Q: The target is large ribosomal subunit protein uL30 from Pyrococcus furiosus: MAKLAVIRIRGRVNVKRPVRDTLAMLRLHRVNHCVIVDDTPSYLGMLQKAKDYITWGEINAETLAKLIRKRGRLIGNKPVTDEYVKEKLGMTIEEFAQKVVNGEMSLKDLPNLKPVFRLHPPRGGFRGSKKRSFKEGGALGYRGEKINELIERML

The starting design is a 91-residue minibinder: DLAAEIRREKRRLARALREYYRAEERARRAGLGGLDKAEDERLWSELGDAYGDLTEVDDSDAGDELYRLLVRVIDLFDARAYRRALRIIAQ

Predicted structure:
């Protein structure tokens, strides 16, 4: 089981209802918001349904650790610190991220962590048309491990 | 009130954009290749924080239009069209 990072890259204007409902179920209400999901058939089906508004791929542990450290927020919009993770889970952010990617833990195991990461707009843009798939040279849809470099440009 | 809060957060974002632009300009005039890494990361982070805070202020239809404007502003900024980006956010 892999962990997928999913980033919304197109906005809410003229979004058809089935797609809007799918994005809401993914908690992707705003452009540049990011969630981490499992690669289950149910989630993969949702990603395909919303593919014209999102991009996704397999996040690695190094990138997930950076994501948590730089963009992770607790209830009350407080940052995630090594001290907090040590207090709650007895480990570092990097160790936690590795366990999540390995399937040994879930992001929900860290108390009060908000399920949505608000990313900064990407340095260098999305490097492709927001109206074409990544496979076609655009920004949309599945991008595999290339999701990691995109996330790092949005920290 | 909401309109006042939006105006305040837009000014914060505009200040962050201007600070980044001025720092880049100073580096260029001094013959440097760009900002040093630490200053670049600080200014970029402040921009992102201002952007994020503004998008949380307004969840209405007007907020959607503002969000689209902000995405455009960042794209222009990334393309080095700094003055155009600043004019748009100053509206």

What is the site like?

A: It is mostly loops, with some strand and helix. The target offers many basic side chains, including Arg12, Arg30, Arg118, Arg123 and Lys130, alongside nonpolar Val13, Val31 and Pro121. All structures and binding effects here are computed and would need confirming by experiment. Each step is compared with the reference, the best design so far.

Q: Is W44Y, in the binder's second helix, a gain-of-affinity edit?

A: The starting design has no reliable pose, so Trp44 has no assignable contacts. The edit probably reduces predicted affinity. The tyrosine version cannot be placed either, leaving the cause unclear.

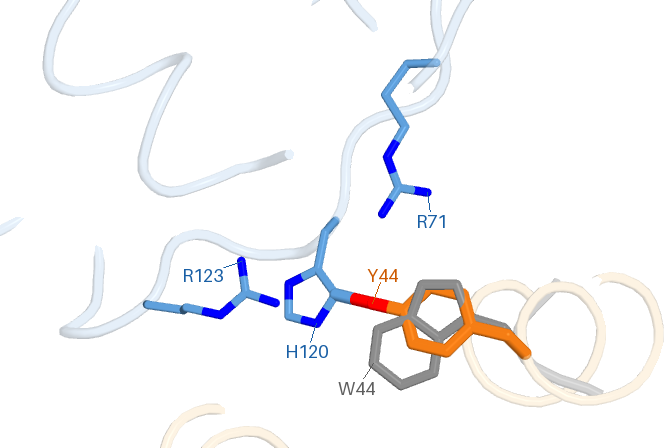
W44Y, with the old side chain gray, the new one orange, and target Arg71, His120 and Arg123 blue. The close-ups each come from a single predicted structure, whose polar contacts are dashed; the description keeps to bonds found in a majority of the models.

Q: Binder Asp78, in the third helix, also has no known partners. Should I worry that D78N might wreck binding?

A: No, it seems to leave predicted binding alone. Removing the charge does not settle the pose, and the reference stays.

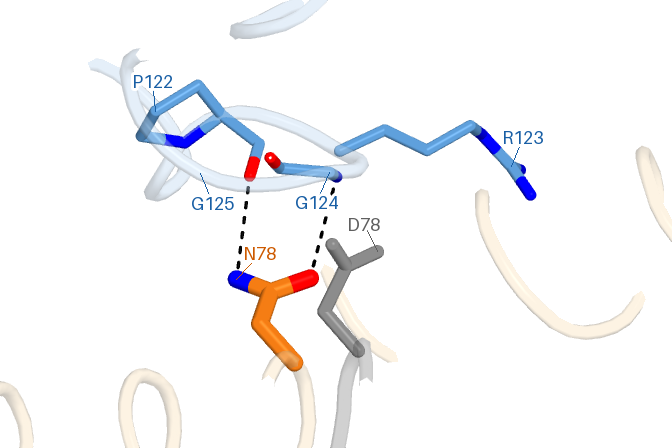
D78N, with target Pro122, Arg123, Gly124 and Gly125.

Q: Does D59W, at a binder loop aspartate with equally uncertain contacts, undermine the reference?

A: Yes, modelled binding worsens. Without a dependable pose, no contact explains why.

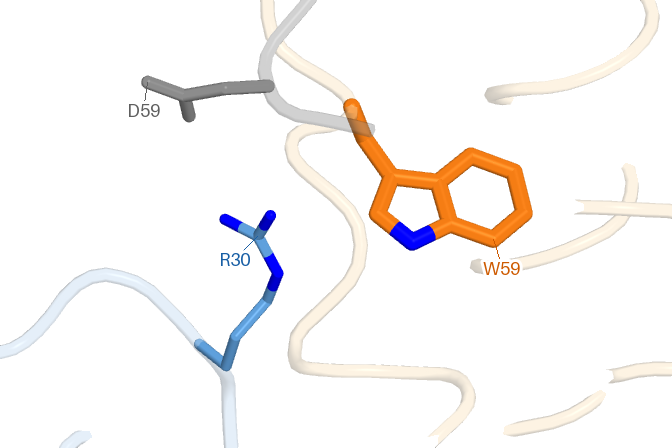
D59W, with target Arg30.

Q: Binder Tyr67, in the third helix, has no established contacts either. Does Y67E gain affinity?

A: Yes, predicted affinity improves, and this becomes the reference. The binder now has a credible pose, with Glu67 resting against target Val31 and hydrogen-bonding to its backbone. A carboxylate plausibly suits these basic surroundings better than an aromatic ring.

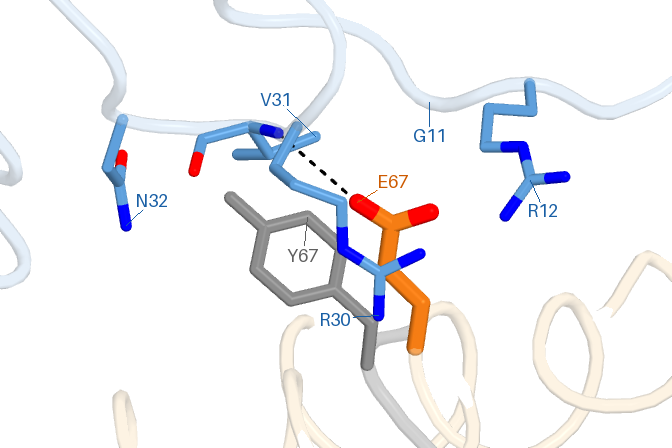
Y67E, with target Gly11, Arg12, Arg30, Val31 and Asn32.

Q: Binder Gly48, in the second helix, grazes target His120 and Pro121. I'm worried about G48Y. Should I be?

A: Yes, binding is predicted to worsen. The pose becomes uncertain, perhaps because so large a ring does not fit beside that loop.

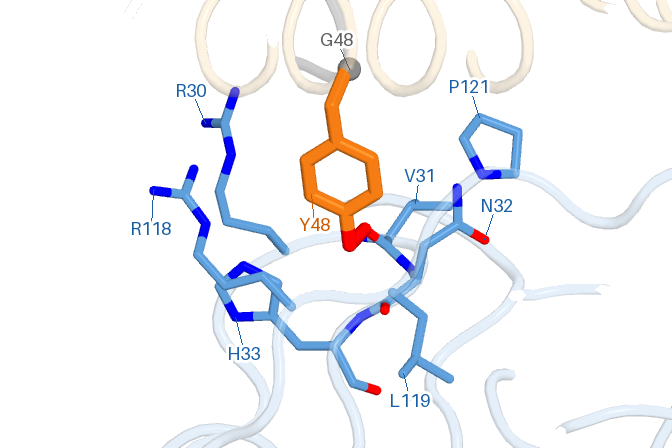
G48Y, with target residues including Val31, Arg118 and Pro121.

Q: Binder Arg68, in the third helix, only brushes target Val13. Does R68F undermine what the reference does well?

A: Probably, according to the prediction. The binder loses its clear placement, which that faint contact does little to explain.

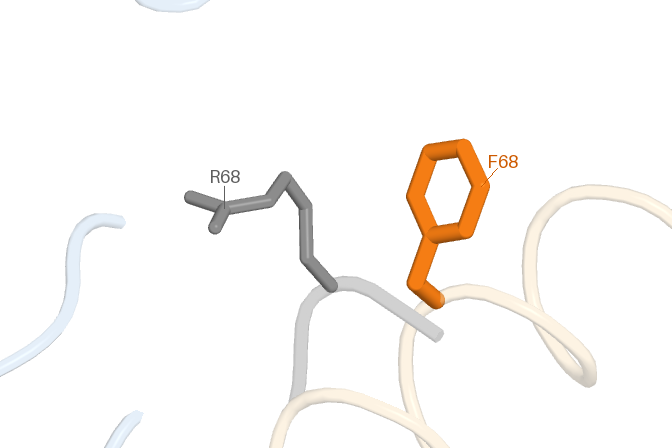
R68F, with no target residue near enough to draw.

Q: Binder Trp44 hydrogen-bonds to target Pro121's backbone and lies against Arg123. Binder Glu56 forms a salt bridge with target Arg118, and binder Glu67 holds target Val31. Does W44Y/E56D/E67Y raise affinity?

A: No, it lowers predicted affinity, and no trustworthy pose remains. A smaller ring, a shorter acid and the return to tyrosine at 67 could each contribute, but this step cannot separate them.

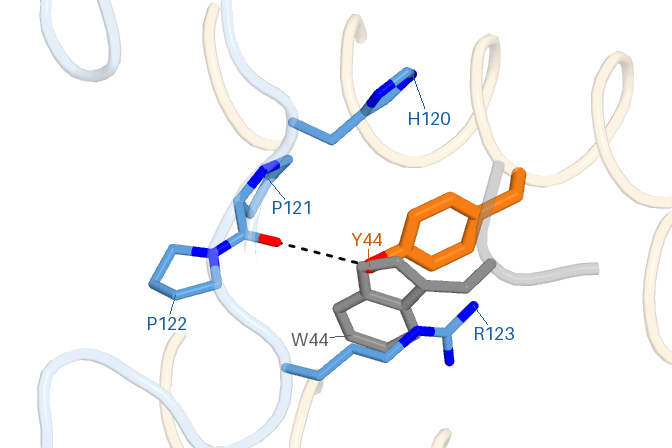
W44Y from the combined edit, with target His120, Pro121, Pro122 and Arg123.

Q: Binder Thr55, in the second helix, hydrogen-bonds through its backbone to target Arg30. Is T55W cause for concern?

A: Yes, binding is expected to weaken, and the pose is unresolved. A backbone bond needs no particular side chain, so the added bulk may be disturbing the fit.

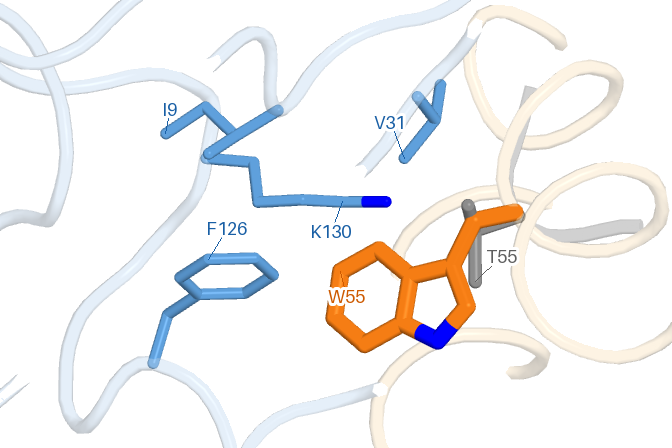
T55W, with target Ile9, Val31, Phe126 and Lys130.

Q: Does T55M, replacing that same threonine beside target Arg30, undercut the reference?

A: It probably does in the prediction, again with no settled pose. Methionine is flexible but long, so a compact residue may fit best here.

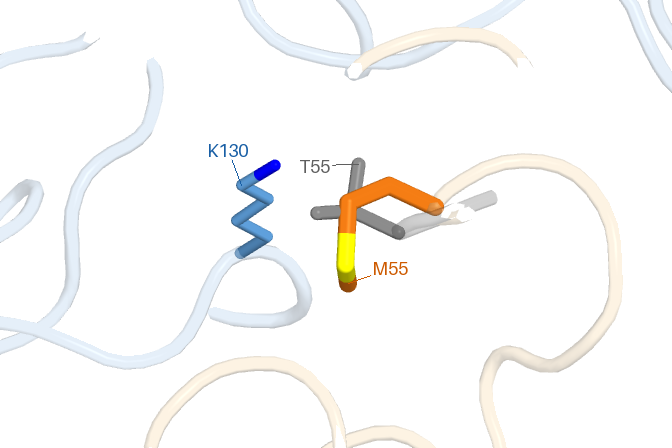
T55M, with target Lys130.

Q: With binder Glu67 in place and Trp44 meeting target Pro121 and Arg123, is W44Y alone a gain?

A: No, computed affinity falls and the placement becomes unreliable. Tyrosine likely cannot reproduce tryptophan's combination of a broad face and a well-positioned NH donor.

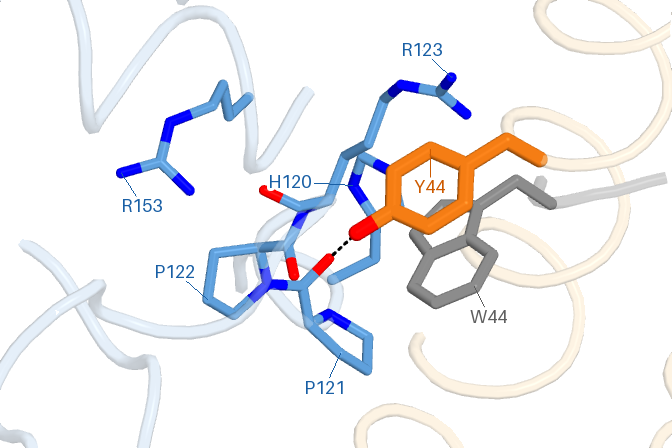
W44Y, with target His120, Pro121, Pro122, Arg123 and Arg153.

Q: Binder Gly52, in the second helix, just reaches target Arg118. Should I fear G52T?

A: Yes, predicted binding is probably worse, with no clear pose. Threonine branches close to the backbone, which may be awkward in this helix.

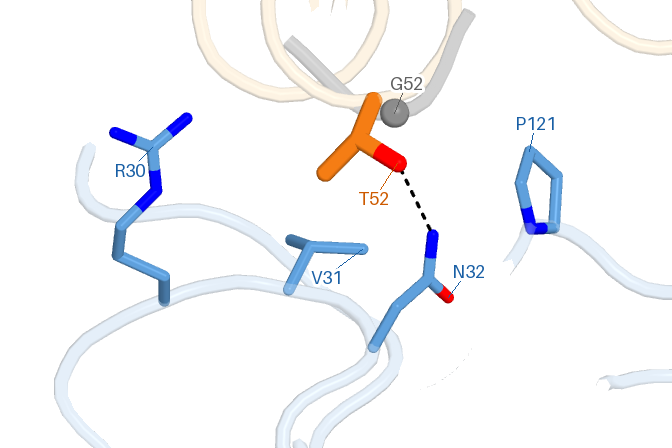
G52T, with target Arg30, Val31, Asn32 and Pro121.

Q: Binder Glu67 still bonds to target Val31's backbone. Does E67Q undermine the reference?

A: Probably, as modelled, and the pose is no longer well defined. Glutamine has a similar shape but is neutral, suggesting that the charge matters.

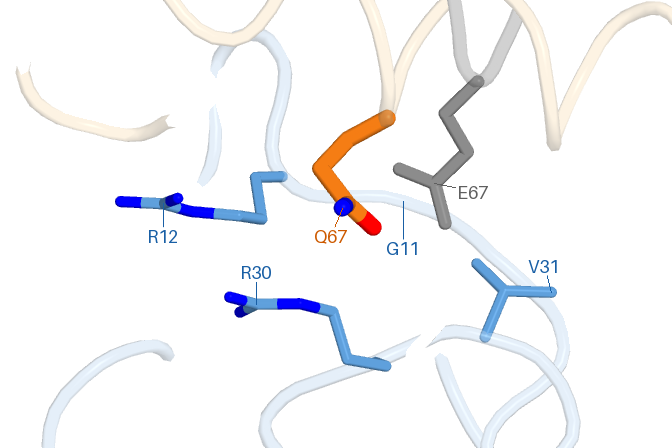
E67Q, with target Gly11, Arg12, Arg30 and Val31.

Q: Back at binder Gly52, with its slight touch on target Arg118, is G52Q a gain-of-affinity edit?

A: Yes, predicted affinity improves, and G52Q joins Y67E in the reference. Gln52 hydrogen-bonds to target Asn32 and the Val31 backbone, and sits against Leu119. Unlike threonine, it may be long enough to carry a polar group across the gap. Binder Asp64 loses its salt bridge to target Arg12, while binder Glu67 shifts from target Val31 to Gly11 and Arg12.

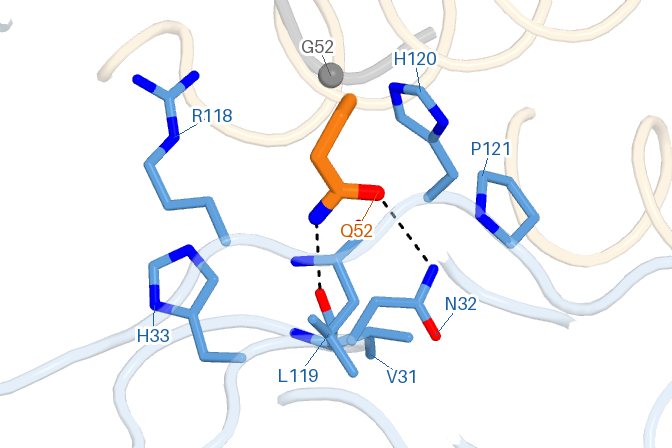
G52Q, with target residues including Val31, Asn32, Arg118 and Leu119.

Q: Binder Asp40, in the second helix, pairs with target Arg123, and binder Gly48 skims target His120 and Pro121. Binder Glu67 bonds to the backbone of target Gly11 and Arg12 and pairs with that arginine's charge. Might D40W/G48S/E67L wreck binding?

A: No, predicted binding is about the same, so the reference stays. The pose differs, though. Trp40 finds no lasting partner, Ser48 nestles against target His120 and Pro121, and Leu67 meets target Pro121, Pro122 and Gly125. New packing may offset the lost salt bridges.

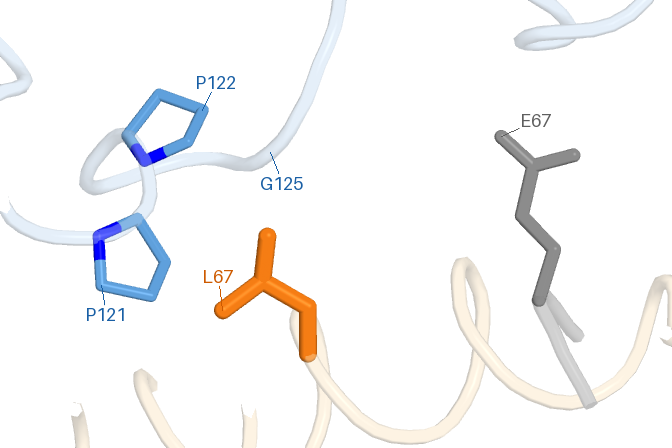
E67L, with target Pro121, Pro122 and Gly125.

Q: Binder Glu46 in the second helix and Val71 in the third make no consistent target contact, while binder Ile74 leans on target Pro121. Does E46A/V71E/I74L undermine the reference?

A: No, it builds on it with a large predicted gain and becomes the reference. Ala46 still has no regular partner, Glu71 grazes target Gly11, and Leu74 keeps the contact with target Pro121. Binder Gln52 moves its packing from target Leu119 to Arg118, and binder Glu67 stops resting on target Gly11. Another acid near a basic site, or a better fit against proline, could help. These modest changes do not explain so large a gain, however, and no single edit can take the credit.

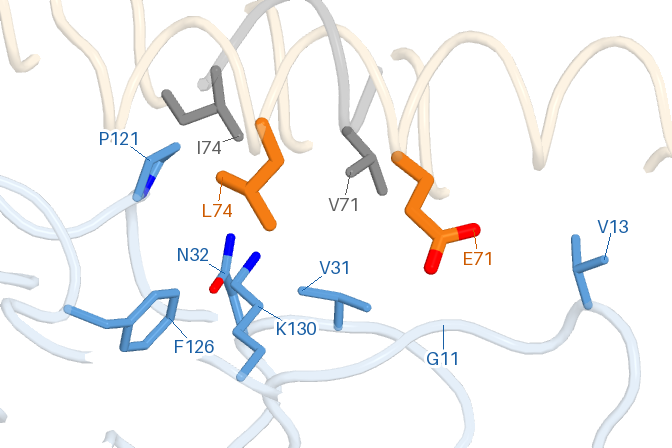
I74L and V71E, with target residues including Gly11, Val13, Pro121 and Lys130.

Q: Which design is best overall?

A: The one carrying E46A/G52Q/Y67E/V71E/I74L. It is predicted to bind far better than the start, with moderate confidence in its interface. Its sequence is: DLAAEIRREKRRLARALREYYRAEERARRAGLGGLDKAEDERLWSALGDAYQDLTEVDDSDAGDELERLLERVLDLFDARAYRRALRIIAQ

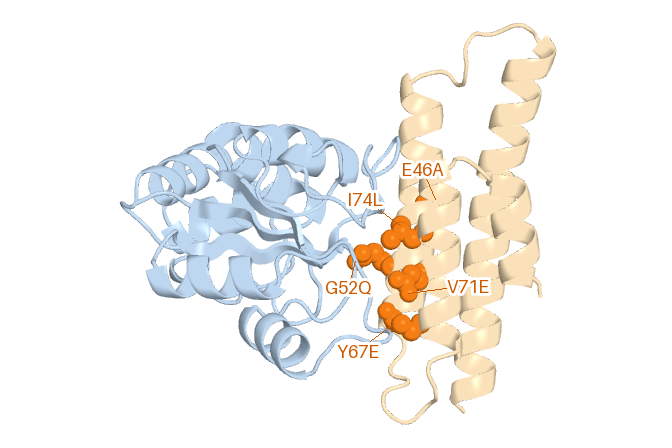
The final complex, with the target pale blue, the binder pale orange and side chains that differ from the start as orange spheres.

Q: What does this target want from a binder?

A: The predictions favor acids facing its basic residues. Binder Asp40 pairs with target Arg123, Asp49 with target Arg71, Asp53 and Glu56 with target Arg118, Asp59 and Glu67 with target Arg12, and Asp75 with target Lys130. They also favor aromatic and nonpolar side chains around target Pro121, supplied by binder Trp44, Tyr51, Leu74 and Phe77.

Single edits give the clearest support for tryptophan at binder position 44, glutamate at 67 and a long polar glutamine at 52, which ends up hydrogen-bonding to target Arg118 and the Leu119 backbone. Leucine at 67 keeps pace, but appears only with other edits and in another pose.

On the binder, the predictions argue against tyrosine at 44 or 48 and tryptophan at 55 or 59, and less firmly against threonine at 52, methionine at 55, glutamine at 67 and phenylalanine at 68.